User: The target is a phosphopantetheine-binding protein from Streptosporangiaceae.

Target sequence: MGDGVREGVIALLRESLQIEPGDDGSQDLSERGITSFQSVVLLMALEERFGITVPDDVLMLENFLTVDRIVTLVESLRDAPGLESPRAHG

Starting antibody Fv, numbered sequentially along its heavy chain (HC) and light chain (LC): VH: EVKLEESGGGLVQPGGSMKLSCVASGIRLRRYPMSWVRQSPEKGLEWVAEIQPLLLGSATHYAASVKGRFTISRDDSKSSVYLQMNNLRPEDTGIYYCTTFIVYRGLKIYWGQGTSLTVSS VL: DIVLTQSPASLAVSLGQRATISCRASESLSDDYLSSINWFQQRPGQPPKLLIYATSKLASGVPARFSGSGSGTDFSLNIHPMEEDDTAMYFCQQISKVPITFGGGTKLEIK

Co-folded model of the target and the binder:
């Protein structure tokens, strides 16, 4: 379910962090030595672009290491927006 | 609104220790870096230490002048950041600010009011 | 470490005139977007206050008479027209490399 999510993630890595992701989504952010400023920009950009709020319990480096992992995180948060409503998963 | 309040400064002899505290409100500490910056007439503004957000593993970084003597830490349950300072020297004298920033409709940088440290025999 | 050299160390400007403060970096700051000079104002007894970020962007609530410019190693803060409230210390800051560093400051006064 990556209708535009992958493309959006790649676009914000280019625009906000000036990172050119690999074609296979294998870009490892830890290898590039990303700064605190860049991490705050990345998180804000993701939340704004995709209309999501990333919970603290998934704010860990492993969820942001690669394009594929960021996409997985974004998709999981968009797929569970009705946690307060039991029927939202129906 | 974000507010930062430092405490714990005072007078200490060379070789002594001091622990500074910074209580933050209106911000989720784990999402943003927290830093200590000090200011003295001789050296001006000088970055001292940073603790990175959770996304970067809460890693800590120090200015060369304090590395091995100072330790920054964060207690999210108390919404607080600390600076443990050991083996203090006269050149550590200054006003210590805790700082953070957010990116929301532009860059916003927050500073506390500062806490004064005097290292003197 | 990137050294930021501010000039002048002290400046007196008549009300209504232009004040210009320079900040020179010891090495070229890379991409302007992520490698930027911030400018702070500090009044006596107060913490620094952000005026300009990303070299030229005005911080929230800061009057348009403040402006910033520059690239590479040479950056400046302009205040026009100079007002009484502008008597303060001014500092530049770079965040492009760790350690984060500040300029030595410029004392600005009314002539």
């Amino acid at each position: 379910m990556g209708d535009g999510v992958r493309e959006g993630v790649i676009a914000l890595l280019r625009e906000s962090l000036q990172i050119e992701p690999g074609d296979d989504g294998s870009q490892d952010l830890s290898e590039r030595g990303i700064t605190s400023f860049q991490s705050v920009v990345l998180l804000m950009a993701l939340e704004e672009r995709f209309g999501i709020t990333v919970p603290d319990d998934v704010l860990m480096l492993e969820n942001f290491l690669t394009v594929d992992r960021i996409v997985t995180l974004v998709e999981s948060l968009r797929d569970a927006p009705g946690l307060e409503s039991p029927r939202a998963h129906g | 609104e974000v507010k930062l309040e430092e405490s714990g400064g005072g007078l200490v002899q060379p070789g002594g220790s001091m622990k500074l505290s910074c209580v933050a409100s209106g911000i989720r500490l784990r999402r943003y870096p927290m830093s200590w910056v000090r200011q003295s007439p001789e050296k001006g503004l000088e970055w001292v230490a940073e603790i990175q957000p959770l996304l970067l593993g809460s890693a800590t970084h120090y200015a060369a002048s304090v590395k091995g003597r100072f330790t920054i830490s964060r207690d999210d349950s108390k919404s607080s950041v600390y600076l443990q300072m050991n083996n203090l020297r006269p050149e550590d004298t200054g006003i210590y600010y805790c700082t953070t920033f957010i990116v929301y409709r532009g860059l916003k940088i927050y500073w506390g009011q500062g806490t004064s440290l005097t290292v003197s025999s | 470490d990137i050294v930021l050299t501010q000039s002048p160390a002290s400046l007196a400007v008549s009300l209504g005139q232009r004040a210009t403060i320079s900040c020179r970096a010891s090495e070229s700051l890379s991409d302007d977007y992520l490698s930027s000079i911030n400018w702070f104002q500090q009044r006596p007894g107060q913490p620094p206050k952000l005026l300009i970020y990303a070299t030229s962007k005005l911080a929230s609530g800061v009057p348009a008479r403040f402006s910033g410019s520059g690239s590479g190693t040479d950056f400046s803060l302009n205040i026009h027209p100079m007002e009484e409230d502008d008597t303060a210390m001014y500092f530049c800051q770079q965040i492009s490399k760790v350690p984060i560093t500040f300029g030595g400051g410029t004392k600005l006064e009314i002539k």

Every structure and binding effect discussed here is a prediction, not a measurement.

What do HC E50L and L56F in CDR-H2, with LC I95L in CDR-L3, do to the strength of the complex?

Advisor: They are predicted to weaken it greatly. In the starting template, HC E50 hydrogen-bonds to target S36, HC L56 rests against target S39, and LC I95 meets target F37. The variant has no reliable pose, but leucine cannot replace glutamate's hydrogen bond, and phenylalanine may crowd the target's serine.

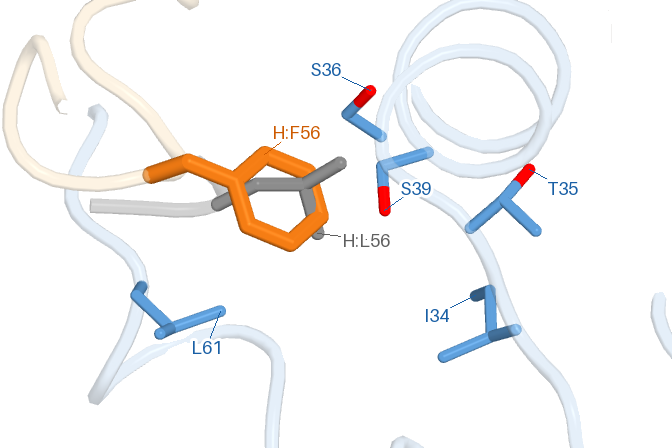
HC L56F near target S36, S39 and L61, with the old side chain gray, the new one orange and the target blue. Here and below, any dashes link polar atoms that lie close in one sampled model; only those that persist from model to model count as bonds in the text.

User: Suppose HC R30S in CDR-H1, HC P53N in CDR-H2 and LC D32Y in CDR-L1 were introduced. What would happen to binding?

Advisor: It would likely improve, so all three enter the template. HC R30 only grazes target D56, and HC P53 target S36 and S39. Their replacements hydrogen-bond, HC S30 to target D56 and HC N53 to target S39, suggesting that short polar groups suit these spots. LC position 32 makes no lasting contact either way.

Nearby, HC Q52 gains a hydrogen bond to target S36 and HC V103 reaches target F37, while HC R31 trades its salt bridge with target D56 for contact with target L43.

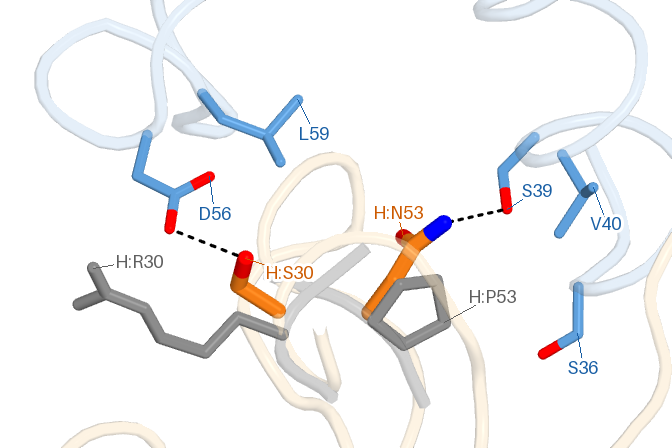
HC P53N and R30S near target S36, S39 and D56.

User: Would ordering HC S30D, HC Y32P and LC L34F, in the first CDR of each chain, give me a better binder than I have now?

Advisor: No, a far worse one is predicted, with no dependable pose. Aspartate would put a negative charge where HC S30 bonds to the acidic target D56. Proline removes the HC Y32 ring lying against target V40, and phenylalanine enlarges LC L34 beside target F37. Any of these could contribute.

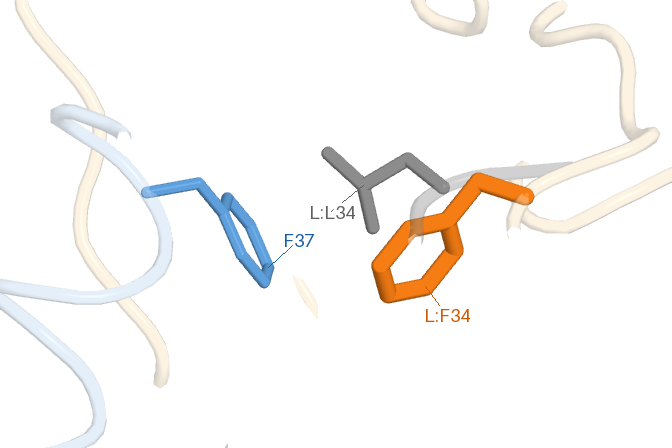
LC L34F beside target F37, with the variant overlaid on the template's pose.

User: Does combining HC S30Y, HC L54M in CDR-H2 and LC Y33S in CDR-L1 weaken binding?

Advisor: Yes, the predicted loss is large. LC Y33 spreads across target S16, L17, Q18, F37 and Q38 and hydrogen-bonds to the S16 backbone, whereas serine offers only a hydrogen bond to Q38. HC Y30 leans on target D56 and L59 but gives up serine's hydrogen bond. HC M54 keeps leucine's contact with target L59 and adds a backbone bond to target L61. Losing the broad aromatic surface is a plausible cost.

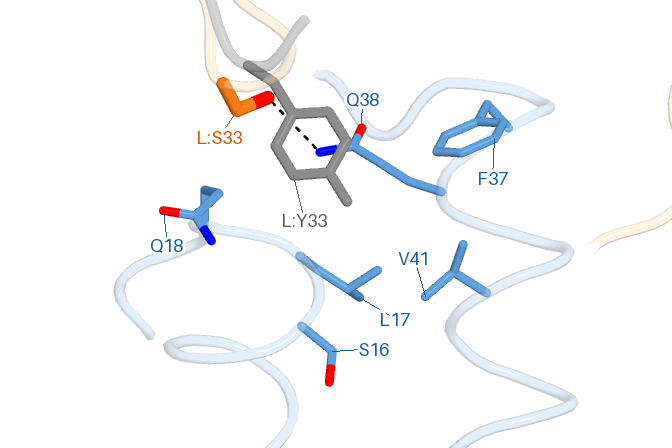
LC Y33S among target S16, L17, Q18, F37 and Q38.

User: What do HC R31G and Y32W in CDR-H1, plus HC N53W, do to the complex?

Advisor: They are expected to weaken it sharply, and its pose becomes uncertain. HC R31 lies along target L43 and L59, forms a salt bridge with E47 and bonds to the V54 backbone. Glycine has no side chain for any of that. Tryptophans may also be too bulky where HC Y32 meets target V40 and HC N53 bonds to target S39.

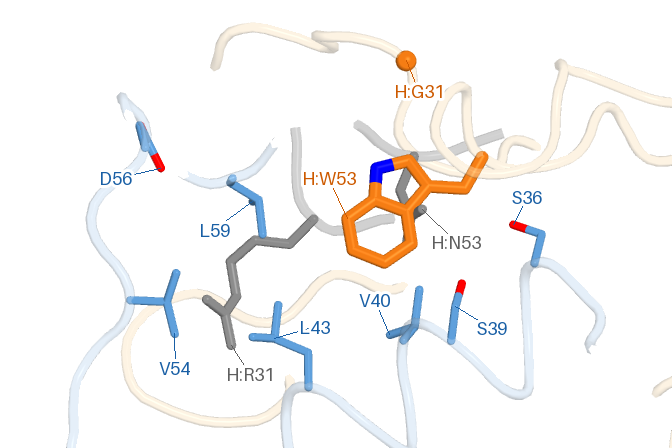
HC N53W and R31G near target S39, L43, V54 and L59.

User: Suppose I introduce HC L55Y in CDR-H2, HC L107V in CDR-H3 and LC Y33I. What happens?

Advisor: Binding would probably fall steeply. HC L55 sits against a hydrophobic patch of target L43, L59 and F64, which may not accommodate tyrosine. Isoleucine lacks LC Y33's ring and hydroxyl, while HC L107 only brushes target F37 to begin with. Without a trustworthy pose, these explanations remain tentative.

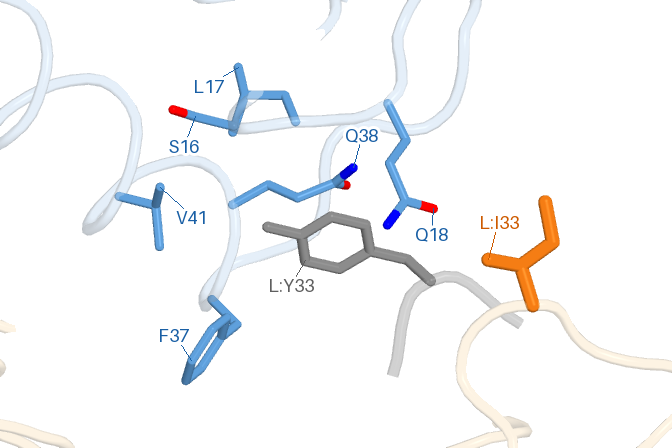
LC Y33I near target S16, Q18 and F37, with the variant overlaid on the template's pose.

User: Would HC Q52Y and L54V in CDR-H2, with HC F101P in CDR-H3, give me a better binder?

Advisor: No, a much weaker one is expected. HC Y52 touches target S36 without glutamine's hydrogen bond, and HC V54 keeps target L59 while adding M60. HC F101 covers both target F37 and V40, but proline reaches only F37. It may also distort the loop while shrinking that hydrophobic contact.

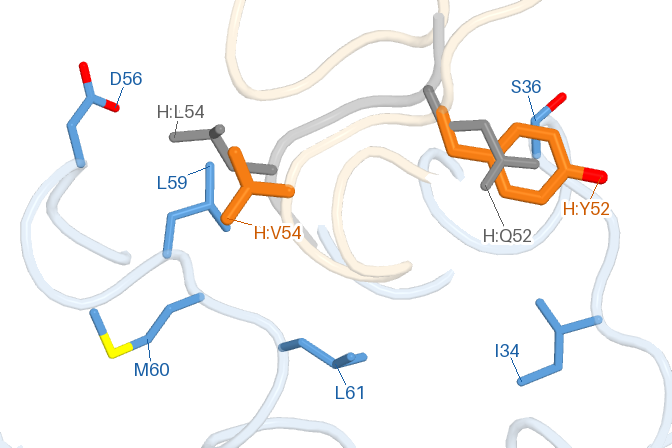
HC L54V and Q52Y near target S36, L59 and M60.

User: Do HC R31V, HC N53T and LC I95L weaken binding?

Advisor: Yes, severely, according to the prediction. HC T53 preserves the hydrogen bond to target S39, and LC L95 still meets target F37. HC V31, however, retains only target L43, being too short and nonpolar for arginine's bonds to target E47 and V54. LC Y33 also loses its S16 backbone bond and its contacts with target L17 and F37, so the damage may span both chains.

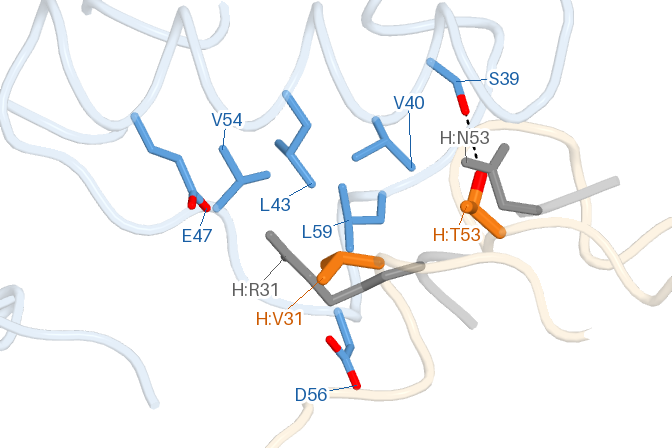
HC R31V and N53T near target S39, L43, E47 and V54.

User: What do HC Q52R and G57N in CDR-H2, plus LC I95M, do to the strength of the complex?

Advisor: They are predicted to strengthen it, and all three join the template. The contacts do not readily explain why. HC R52 rests against target S36 instead of hydrogen-bonding, HC N57 loses glycine's faint touch on target L61, and LC M95 meets target F37 more lightly than isoleucine. Elsewhere, HC P33 moves from target S36 to V40, and HC L55 gains a backbone-to-backbone hydrogen bond with target L61, so the loops may simply sit better.

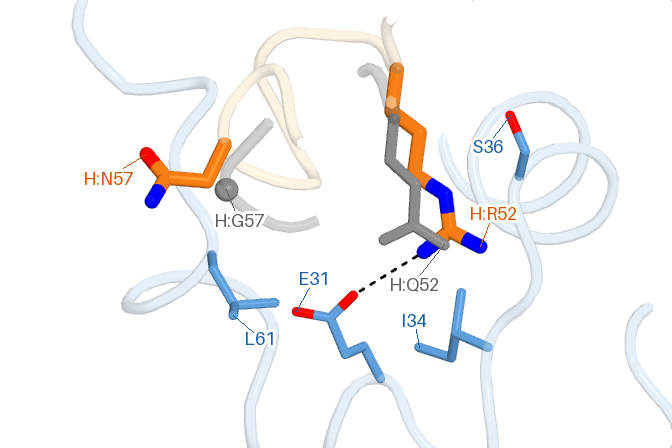
HC Q52R and G57N near target E31, I34, S36 and L61.

User: Suppose HC R31E were introduced, along with HC F101L and R105Q in CDR-H3. What would happen?

Advisor: Binding would probably be far weaker. HC E31 touches target L43 and M44, but it replaces arginine's salt bridge to target E47 with a nearby like charge, a likely penalty. HC L101 still reaches target F37 and V40, though without a ring. HC position 105 has no persistent contact before or after.

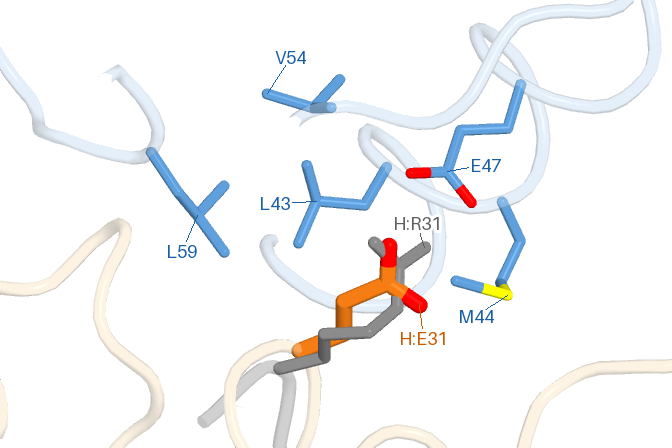
HC R31E near target L43, M44 and E47.

User: Would ordering HC L54V, with HC F101W and Y104N in CDR-H3, get me a better binder?

Advisor: No, the prediction is much worse. HC V54 keeps target L59 but loses D56, and HC N104 drops tyrosine's slight contact with target E48. HC W101 adds target S36 to F37 and V40, yet the hydrogen bonds from HC E50 to target S36 and from HC L55 to target L61 disappear. The larger ring may disturb its neighbors.

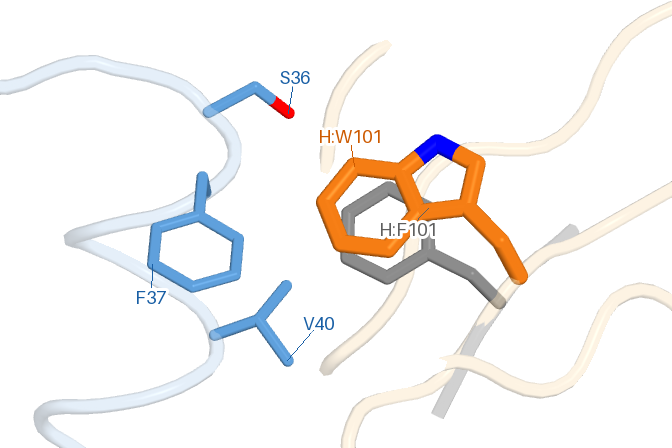
HC F101W beside target S36, F37 and V40.

User: Do HC R28F in CDR-H1, HC V103W in CDR-H3 and LC Y33H weaken binding?

Advisor: Yes, they are predicted to weaken it, and the pose shifts. Phenylalanine forfeits HC R28's salt bridge with target D56 and its bond to the V54 backbone. HC V103 fits against target F37, V40 and V41, whereas the bulkier tryptophan meets V41, M44 and A45. LC H33 only skims target L17, Q18, R32 and Q38, losing tyrosine's close fit.

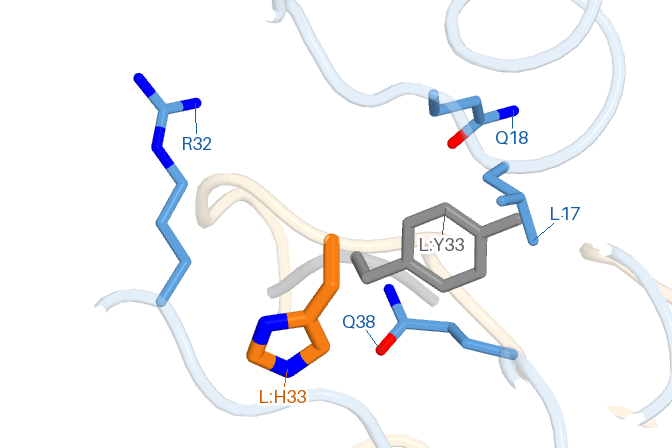
LC Y33H near target L17, Q18, R32 and Q38, with the old binder overlaid on the new pose.

User: What do HC R28Q, HC R31M and LC L34F do to the complex?

Advisor: They weaken it greatly in the prediction. HC Q28 still hydrogen-bonds to target V54 and D56, HC M31 still touches target L43, and LC F34 still meets target F37. The salt bridges to target D56 and E47 are gone, however, which suggests that positive charge matters here beyond shape and hydrogen bonding.

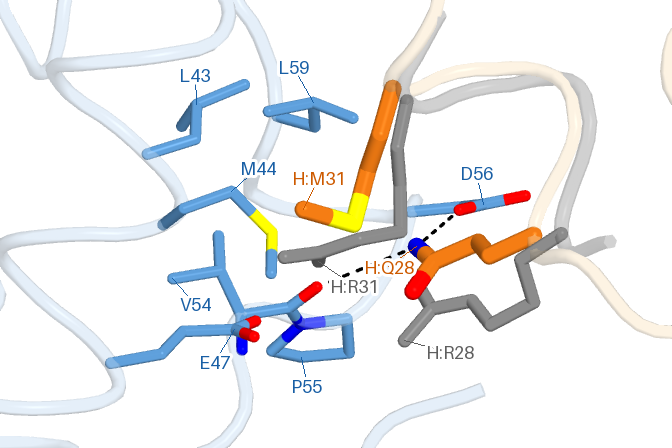
HC R31M and R28Q near target L43, E47, V54 and D56.

User: Suppose HC L55S, HC L56G and LC Y33H went in. What would happen to binding?

Advisor: It would probably drop sharply, with no convincing pose left. The HC swaps remove the leucine side chains lying against target L43 and F64 and against target S39, respectively. Histidine also shrinks LC Y33's ring, so both chains plausibly lose contact surface.

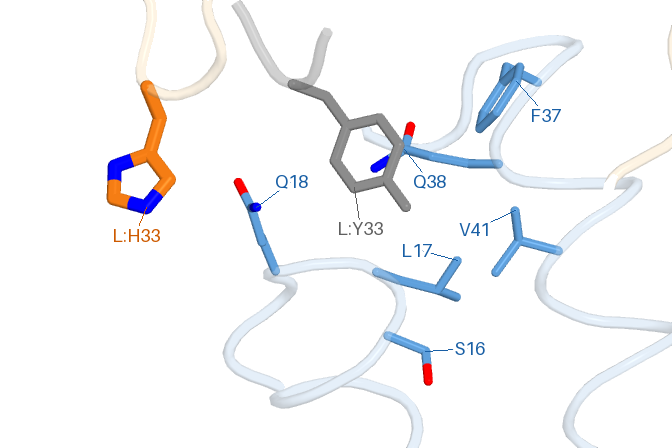
LC Y33H near target S16, Q18 and F37, with the variant overlaid on the template's pose.

User: Would HC R31N, L55I and F101L give me a better binder?

Advisor: No, a far poorer one is expected, and its placement is unresolved. Asparagine cannot form arginine's salt bridge with target E47. Isoleucine branches closer to the backbone than HC L55 and may fit target L43 and F64 less well, while HC L101 removes the ring beside target F37 and V40.

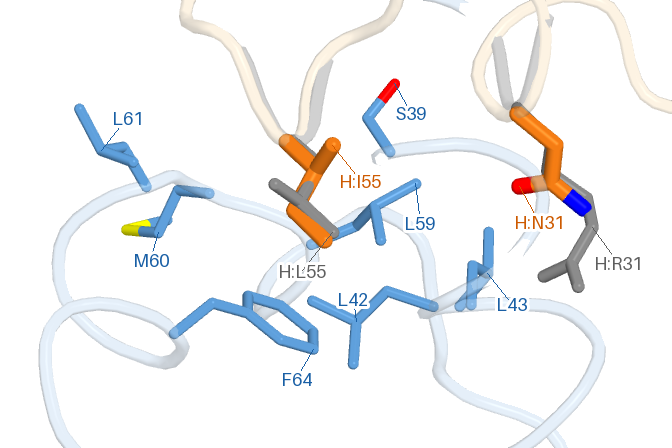
HC L55I and R31N near target L43, L61 and F64.

User: Do HC R31K and P33I in CDR-H1, with HC R52H, weaken binding?

Advisor: Yes, by a wide predicted margin. HC K31 keeps the salt bridge to target E47 but loses L43. HC I33 adds target S36 to proline's V40 contact, and HC H52 stays against S36. Meanwhile, HC E50 loses its bond to target S36, HC V103 leaves target V40, and HC D76 approaches the like-charged target D56. Keeping the charge at HC position 31 is apparently not enough in this combination.

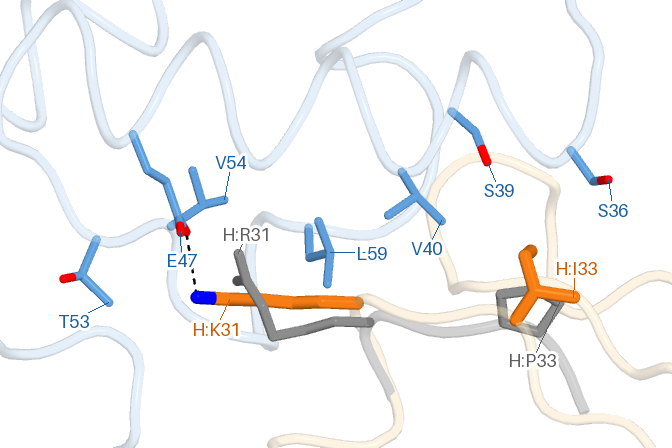
HC R31K and P33I near target S36, V40 and E47.

User: What do HC L54W, F101V and Y104W do to the strength of the complex?

Advisor: They are predicted to reduce it greatly, leaving no well-defined pose. Tryptophan may crowd the spot where HC L54 meets target D56 and L59, and valine may be too small to replace HC F101 over target F37 and V40. HC Y104 only grazes target E48, so that swap is harder to interpret.

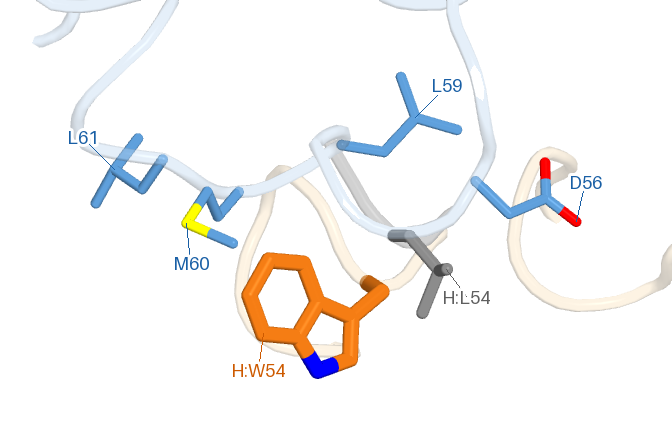
HC L54W near target D56, L59, M60 and L61.

User: Which design comes out best overall, and what does this target want?

Advisor: The best carries HC R30S, Q52R, P53N and G57N with LC D32Y and I95M. It is predicted to bind far better than the start, with a confidently modelled interface.

Final sequence: VH: EVKLEESGGGLVQPGGSMKLSCVASGIRLSRYPMSWVRQSPEKGLEWVAEIRNLLLNSATHYAASVKGRFTISRDDSKSSVYLQMNNLRPEDTGIYYCTTFIVYRGLKIYWGQGTSLTVSS VL: DIVLTQSPASLAVSLGQRATISCRASESLSDYYLSSINWFQQRPGQPPKLLIYATSKLASGVPARFSGSGSGTDFSLNIHPMEEDDTAMYFCQQMSKVPITFGGGTKLEIK

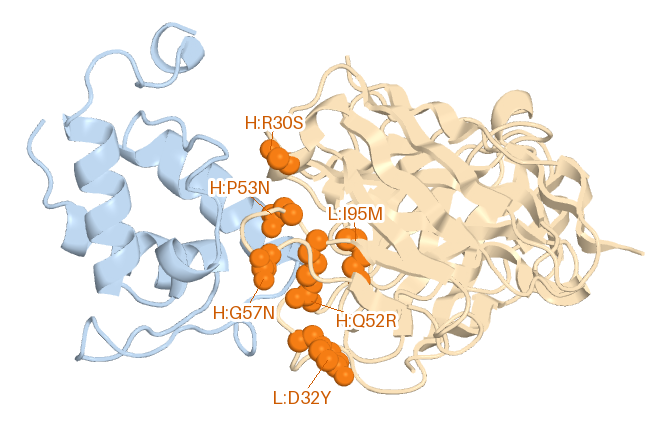
The final complex, with the target pale blue, the binder pale orange and side chains that differ from the start as orange spheres.

Every variant combines swaps, so preferences at single positions are inferences. The predictions favor arginines at HC 28 and 31, facing the acidic target D56 and E47. They also favor polar partners for target D56, S36 and S39, supplied by HC S30, E50 and N53, with HC R52 resting beside S36.

Around target F37, V40 and V41, the favored surface combines rings at HC Y32 and F101 with the smaller HC P33, V103 and L107 and LC L34. Leucines at HC 54 to 56 cover target L59, L43, F64 and S39, with HC L55 bonding to the target L61 backbone. LC 33 appears to need tyrosine's broad ring and hydrogen bonding across target S16 to Q18, F37 and Q38.

The predictions argue against acidic side chains facing target E47 or D56, against replacing HC R31, HC F101 or LC Y33, and against either shrinking the CDR-H2 leucines or crowding the interface with larger aromatic rings.